The starting design is a helical minibinder of 85 residues, set against the MglB protein from Dictyoglomus.

Target sequence: MDEREQLLSLIISLEDQEEIERYLGQFLNESKAKAALLVDKSGTVIGGKGTASQFDFVTISALAAGAFSATQELAKLLGEEEFSLIFHQGKRNHLHISHIEKQVLLLVIFDDSTTLGMVRLFAQKACQNLAEIIKKIREKQKELPQVEIQFGDVEDFFKK

Starting binder sequence: SDKAVAYLMLQNIQEFVQEIKENPDPEKEDEKYKKFLKVMALDAQKLSPDKQKKVEKIVEKVDQGEDPKDVLREVYEFLKKVYLN

The predicted pose of the binder on its target:
Amino acid sequence: MDEREQLLSLIISLEDQEEIERYLGQFLNESKAKAALLVDKSGTVIGGKGTASQFDFVTISALAAGAFSATQELAKLLGEEEFSLIFHQGKRNHLHISHIEKQVLLLVIFDDSTTLGMVRLFAQKACQNLAEIIKKIREKQKELPQVEIQFGDVEDFFKK
Amino acid sequence: SDKAVAYLMLQNIQEFVQEIKENPDPEKEDEKYKKFLKVMALDAQKLSPDKQKKVEKIVEKVDQGEDPKDVLREVYEFLKKVYLN
Repeated sequence: MDEREQLLSLIISLEDQEEIERYLGQFLNESKAKAALLVDKSGTVIGGKGTASQFDFVTISALAAGAFSATQELAKLLGEEEFSLIFHQGKRNHLHISHIEKQVLLLVIFDDSTTLGMVRLFAQKACQNLAEIIKKIREKQKELPQVEIQFGDVEDFFKK
Repeated sequence: SDKAVAYLMLQNIQEFVQEIKENPDPEKEDEKYKKFLKVMALDAQKLSPDKQKKVEKIVEKVDQGEDPKDVLREVYEFLKKVYLN
């Protein structure tokens, strides 16, 4: 499946979003990270949880996706398929990036109240669970294009 | 394409509408609509920038006090236009 199809087919239902948030919440509780974002490689936010008021998650996600793309190209120039760890350490805030299911990233923002080791450990678990959800969404969406939209039924609902 | 994205978002609206019809819960319906509208805004990121902004502006009307059901109807009507044109 090519990258364009993966990006276009990842449209999220309410049920999907609630499931993603549960796993992100579990991750935050276990790792003690400040925030976790699920982002496709185009920079589109798929879901997120954590301290929202401090950070511009939309801009962070777009920039992180671009940085990940450039980092993958650098890895290829060094003879690597990818780097096993992508981690940006600041004075107060740190960023860890995990690769999920081809075209999706897990971005983790944390500070010194936890450690990179703890973040990596629980991010690995979260990525496994999130990959299963992403696969389920994609499989469901391959079936949906064959279903006709019942405009009349939807419009009747809104009239009453 | 915008048509393909609109199609999938309309399918999600149809599923949501069916869920509300089959499982009415008057005390929680506004909360369900508000949550679903946030998902619509997230999915709208897959639309072209002008269409994404239109959906986001419609969804923001909930924060301005408009009835979430009426706001969802407006999102539906916009997406139907995108899909059929």

The binder's first helix lies along target residues L144 to F157 and also touches target I11 to L14. Its second helix meets that same early stretch, along with target D40, T44 and V45. Its fourth helix faces target F151, F157 and F158.

Everything said here about structure and binding comes from computational prediction, not measurement. Each step makes swaps in the binder and is compared with the incumbent, the best design so far.

## Step 1: Q11H and K46Y

Together, Q11H and K46Y are expected to help. Binder K46 formed a salt bridge with target D40; Y46 hydrogen-bonds to it instead, stays against target I11 and T44, and reaches S9 and L10. The ring plausibly covers this loop better. H11 trades glutamine's contacts with target V147 and I149 for L144. Either swap could be responsible, and both carry forward.

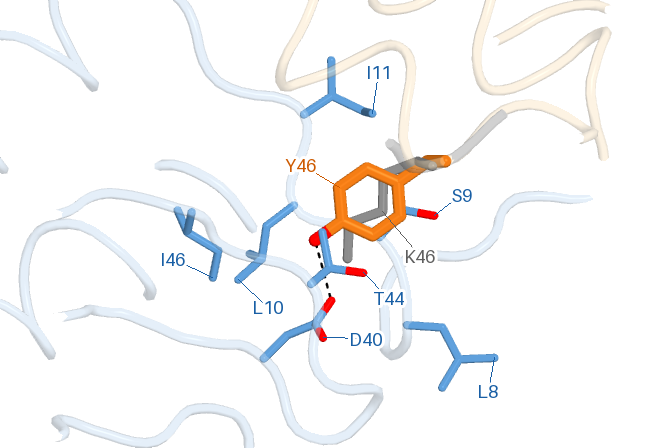
K46Y near target I11, D40 and T44, with the old side chain gray, the new one orange and target residues blue. In every panel, a dashed line is a polar contact in that particular model; the text follows the consensus of the predictions, so the two can differ.

## Step 2: Q14V, K35M and Y46Q

With Q14V, K35M and Y46Q, predicted affinity is lower. Binder V14 cannot make glutamine's hydrogen bond to the target Q150 backbone, and Q46 retains only target I11, letting go of D40. These losses probably outweigh M35's closer contact with target L14 and E18. The incumbent stays.

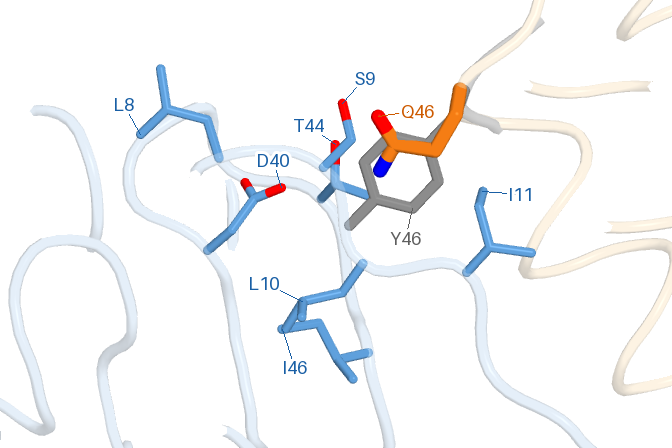
Y46Q beside target S9, L10, I11, D40 and T44.

## Step 3: E15W, D43L and Y46M

The combination of E15W, D43L and Y46M is predicted to be severely damaging, and is dropped. No reliable binding arrangement emerges, so the new contacts are unknown. The replaced side chains all made polar links: binder E15 to target K140, D43 to the target I12 backbone, and Y46 to target D40. Losing them together may unseat the binder.

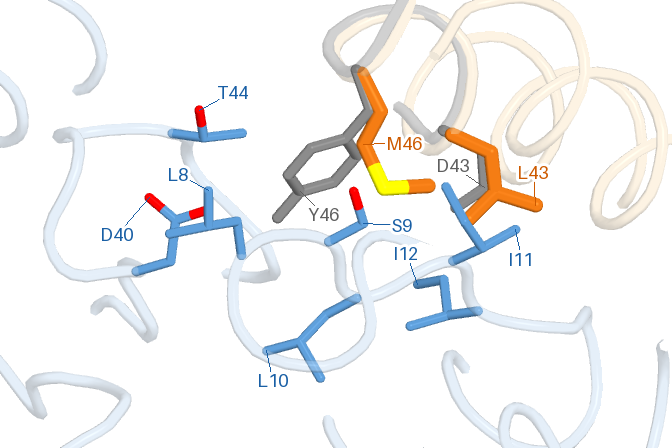
Y46M and D43L, overlaid on the earlier design's pose, near target I11, I12 and D40.

## Step 4: F36Y, R73E and L84W

F36Y, R73E and L84W are predicted to be tolerated, without displacing the incumbent. Binder Y36 keeps target L14 and adds S13, while E73 and W84 stay against target F158 and F151. Binder H11 also gains hydrogen bonds to the target backbone, to no net benefit. Even reversing the charge at position 73 appears acceptable in this company.

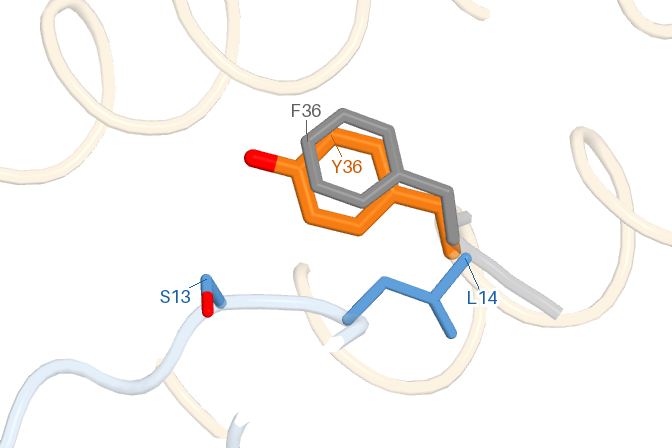
F36Y next to target S13 and L14.

## Step 5: V17L and L72R

Pairing V17L with L72R is expected to hurt. Binder L17 adds target F158 to F157, and R72 still touches F158, but binder I20 and K69 lose their contacts with this aromatic pair. The larger side chains may push their neighbors away, and arginine brings charge to a greasy patch. Neither is kept.

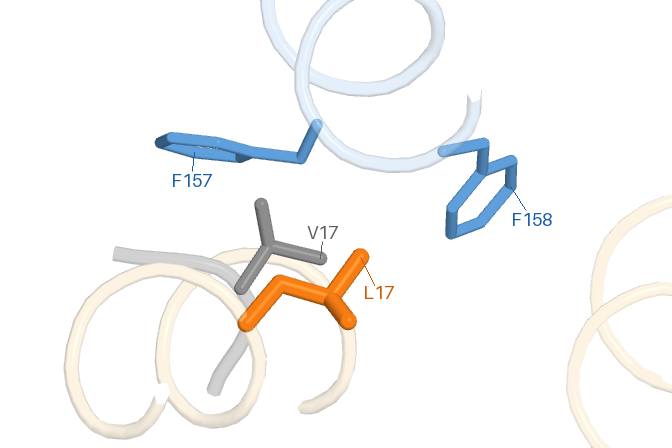
V17L facing target F157 and F158.

## Step 6: N12D, D43S and Q45S

Predicted affinity is far lower after N12D, D43S and Q45S, and the set is discarded. The binder can no longer be placed with confidence. Its N12 and D43 both hydrogen-bonded to the target I12 backbone, and Q45 to the target V45 backbone. The serines may be too short for these bonds, and D12 would put a charge beside a nonpolar loop.

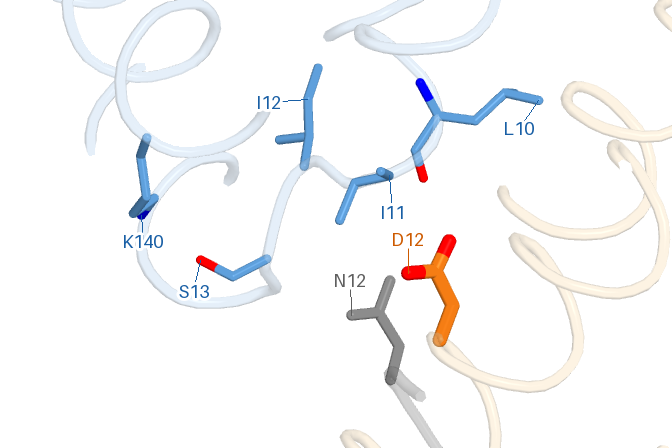
N12D near target I11, I12 and S13.

## Step 7: D43N

On its own, D43N is predicted to be advantageous and joins the incumbent. Like aspartate, binder N43 touches target I11 and hydrogen-bonds to the I12 backbone, though its other contact with I12 fades. A neutral amide is probably cheaper to bury here than a carboxylate. Binder H11 also gains bonds to the backbone of target L144 and V147, but those appeared in step 4 without benefit.

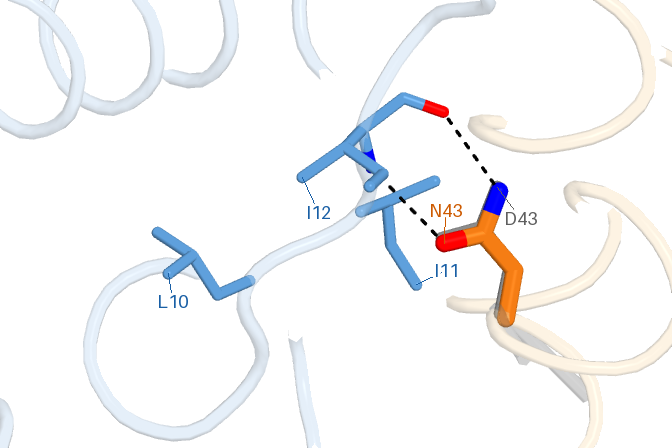
D43N alongside target L10, I11 and I12.

## Step 8: R73M

R73M leaves predicted affinity essentially unchanged. Methionine rests against target F158 just as arginine did, which suggests that this contact needs no positive charge. The incumbent keeps R73.

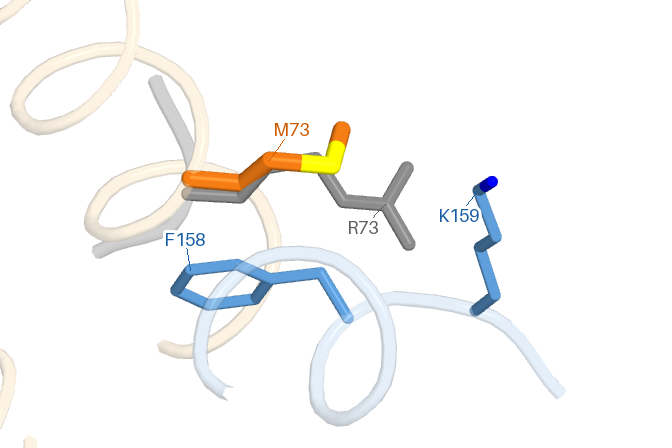
R73M beside target F158 and K159.

## Step 9: Y7W, I13L and L42I

Y7W, I13L and L42I are expected neither to help nor to hurt, and are not retained. Binder W7 trades target P145 and a bond to the V147 backbone for nonpolar contact with L144 and V147, while binder H11 loses its bonds to the target backbone. Gains and losses may cancel. Binder position 13 still only grazes target V154, and position 42 still meets target I46.

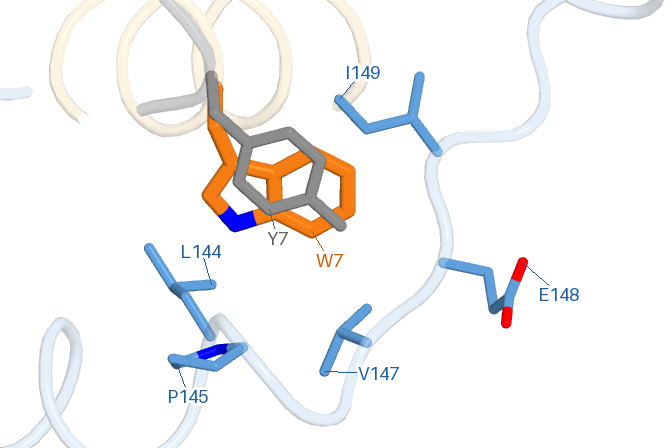
Y7W among target L144, P145, V147 and I149.

## Step 10: H11F and Y46R

Making H11F and Y46R is predicted to be damaging. Binder F11 lacks the ring nitrogens that let histidine bond to the backbone of target L144 and V147, and it loses I149. R46 forms a salt bridge with target D40 and a bond to the L10 backbone, but covers less of the loop than tyrosine. Charge pairing apparently does not compensate, and the incumbent stands.

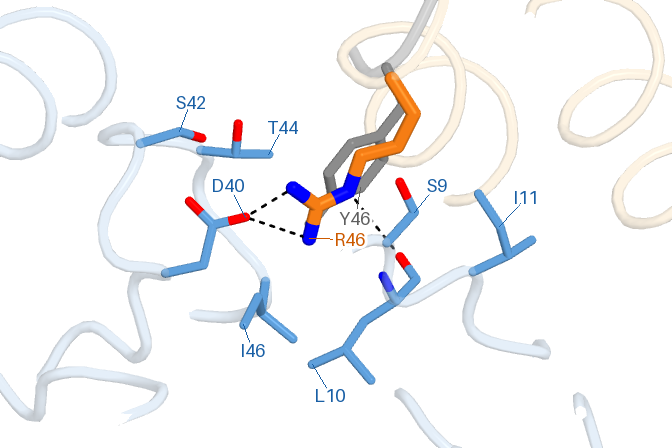
Y46R near target L10, I11, D40 and T44.

## Step 11: L42F and R73F

Predicted affinity falls with L42F and R73F, so both are left behind. Binder F42 spreads from target I46 onto I12, T44 and V45, and F73 stays on target F158. However, binder Q45 and H11 lose their bonds to the target backbone. The added bulk may shift the binder, so more contact need not mean a better fit.

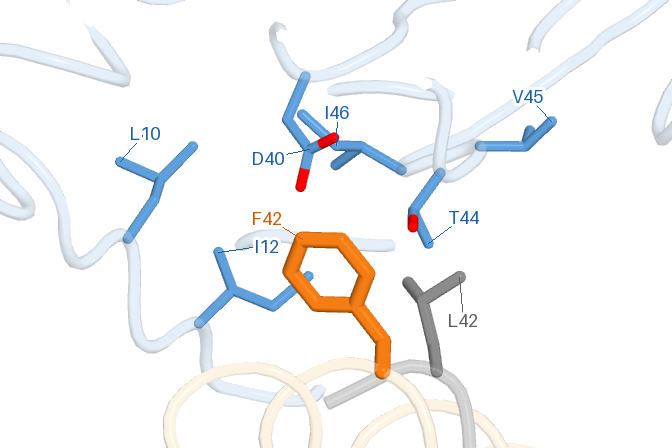
L42F among target I12, T44, V45 and I46.

## Step 12: L10N and K69V

L10N with K69V is expected to hurt. Binder L10 nestled against target I149 and F151, whereas polar N10 only brushes F151. V69 keeps target F158 but loses F157, including lysine's hydrogen bond to its backbone, and binder H11 loses its backbone bonds too. The nonpolar surface is probably less well covered. The incumbent is unchanged.

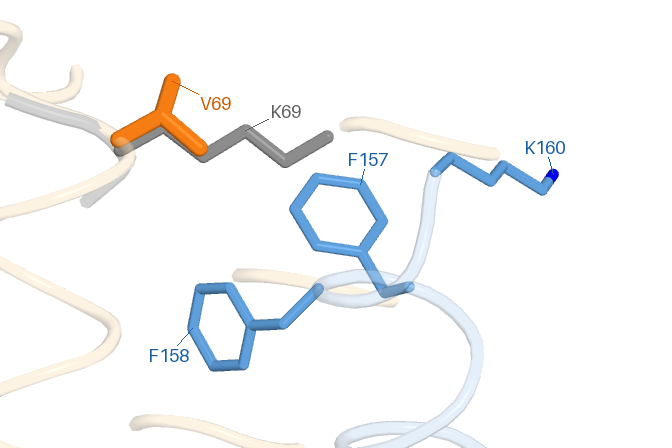
K69V near target F157, F158 and K160.

## Step 13: V17I

The single swap V17I is predicted to be tolerated. One extra carbon lets the binder touch target V154 and F158 as well as F157. The chemistry suits this patch, yet the added contacts bring no clear gain, and V17 stays.

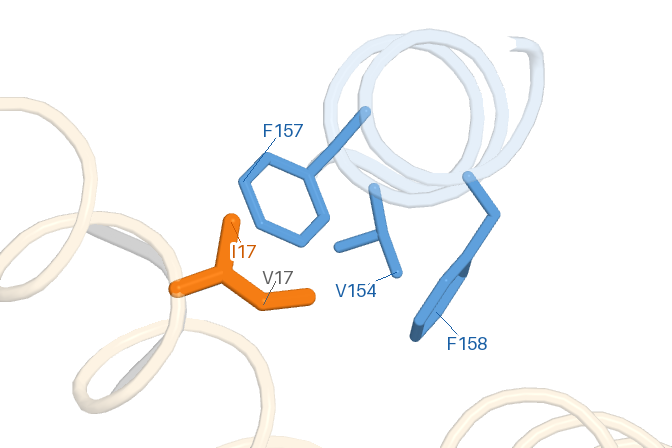
V17I facing target V154, F157 and F158.

## Step 14: Y7L, N12V and V17I

When Y7L, N12V and V17I come together, predicted affinity is higher, and all three carry forward. Binder L7 keeps target P145 and I149 without tyrosine's bond to the V147 backbone. V12 replaces a bond to the target I12 backbone with nonpolar contact at I12 and S13, and I17 again spans target V154, F157 and F158. Because V17I alone was neutral, the gain likely involves one or both of the others, perhaps through a snugger hydrophobic fit.

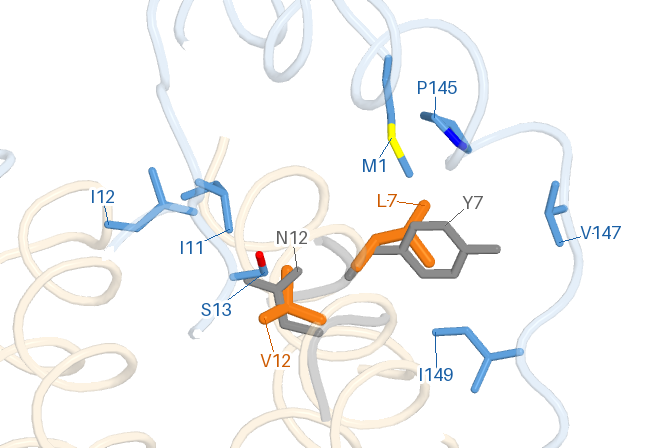
Y7L and N12V near target I12, S13, P145 and I149.

## Step 15: V39L, R73I and K80V

V39L, R73I and K80V are expected to hurt badly, and none is kept. Binder V80 retains target F151 but forfeits the salt bridge to E155, while I73 still meets target F158. L39 adds target S13, but binder F36 loses target L14 and binder K69 loses target F157. Crowding at position 39 and the missing charge pair could both contribute, despite a new salt bridge from binder K35 to target E18.

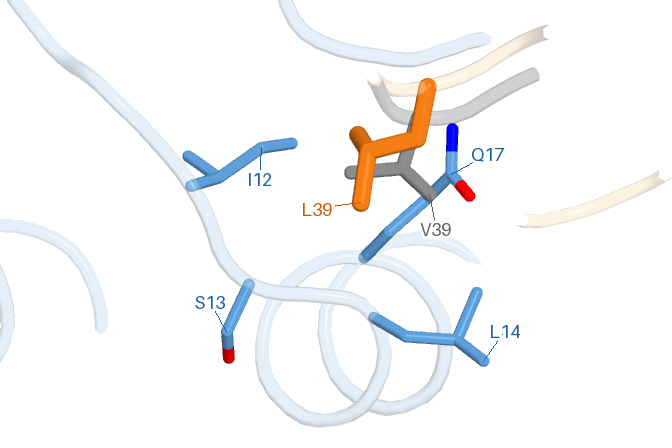
V39L beside target I12, S13, L14 and Q17.

## Step 16: F36H and V39N

Introducing F36H and V39N is predicted to be damaging. Binder H36 scarcely reaches target L14, which phenylalanine covered. N39 hydrogen-bonds to target Q17 and the I12 backbone, but binder V12 loses target I12. The new polar links probably do not repay the lost hydrophobic contact, so the incumbent remains.

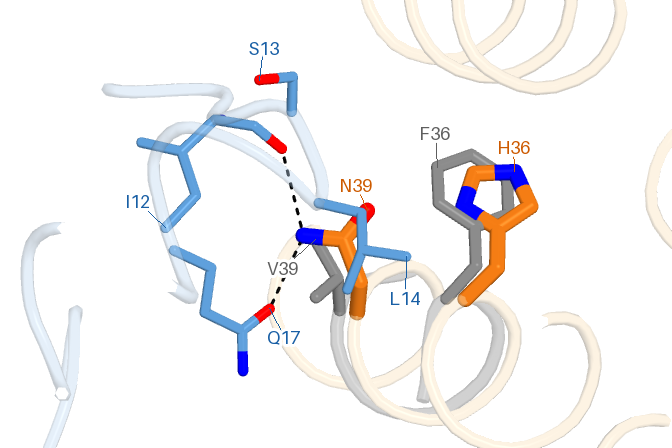
V39N and F36H near target I12, L14 and Q17.

## What the target wants

The best design overall is the one from step 14, carrying Y7L, Q11H, N12V, V17I, D43N and K46Y. Its modelled interface is confident, and its predicted affinity is far higher than the start's.

Final binder sequence: SDKAVALLMLHVIQEFIQEIKENPDPEKEDEKYKKFLKVMALNAQYLSPDKQKKVEKIVEKVDQGEDPKDVLREVYEFLKKVYLN

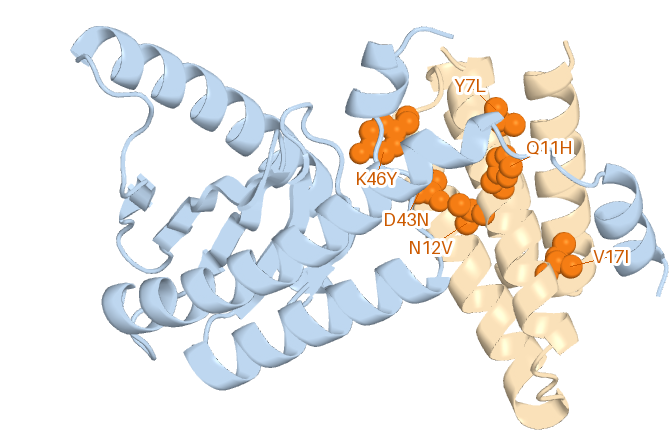
The final complex, with the target pale blue, the binder pale orange and side chains that differ from the start as orange spheres.

Around target I11 to L14, the predictions favor compact nonpolar side chains at binder positions 12 and 39, an aromatic at 36, and a neutral amide at 43 that bonds to the target backbone. D43N is the only gain traced to a single swap. At binder position 46 they favor tyrosine, which both covers the loop and bonds to target D40.

Along target L144 to F158, they favor leucine at binder positions 7 and 10, histidine at 11, and valine or isoleucine at 17, with L72, Y76 and Y83 covering the phenylalanines. Binder Q14, E15, Q45, K69 and K80 supply polar links that appear worth keeping, while position 73 accepts methionine as readily as arginine.

The predictions argue against extra bulk at binder positions 39 and 42, polar replacements at 10, 36, 39 and 72, and removing several polar links at once. Those warnings come from combined swaps, so the blame for any single residue remains uncertain.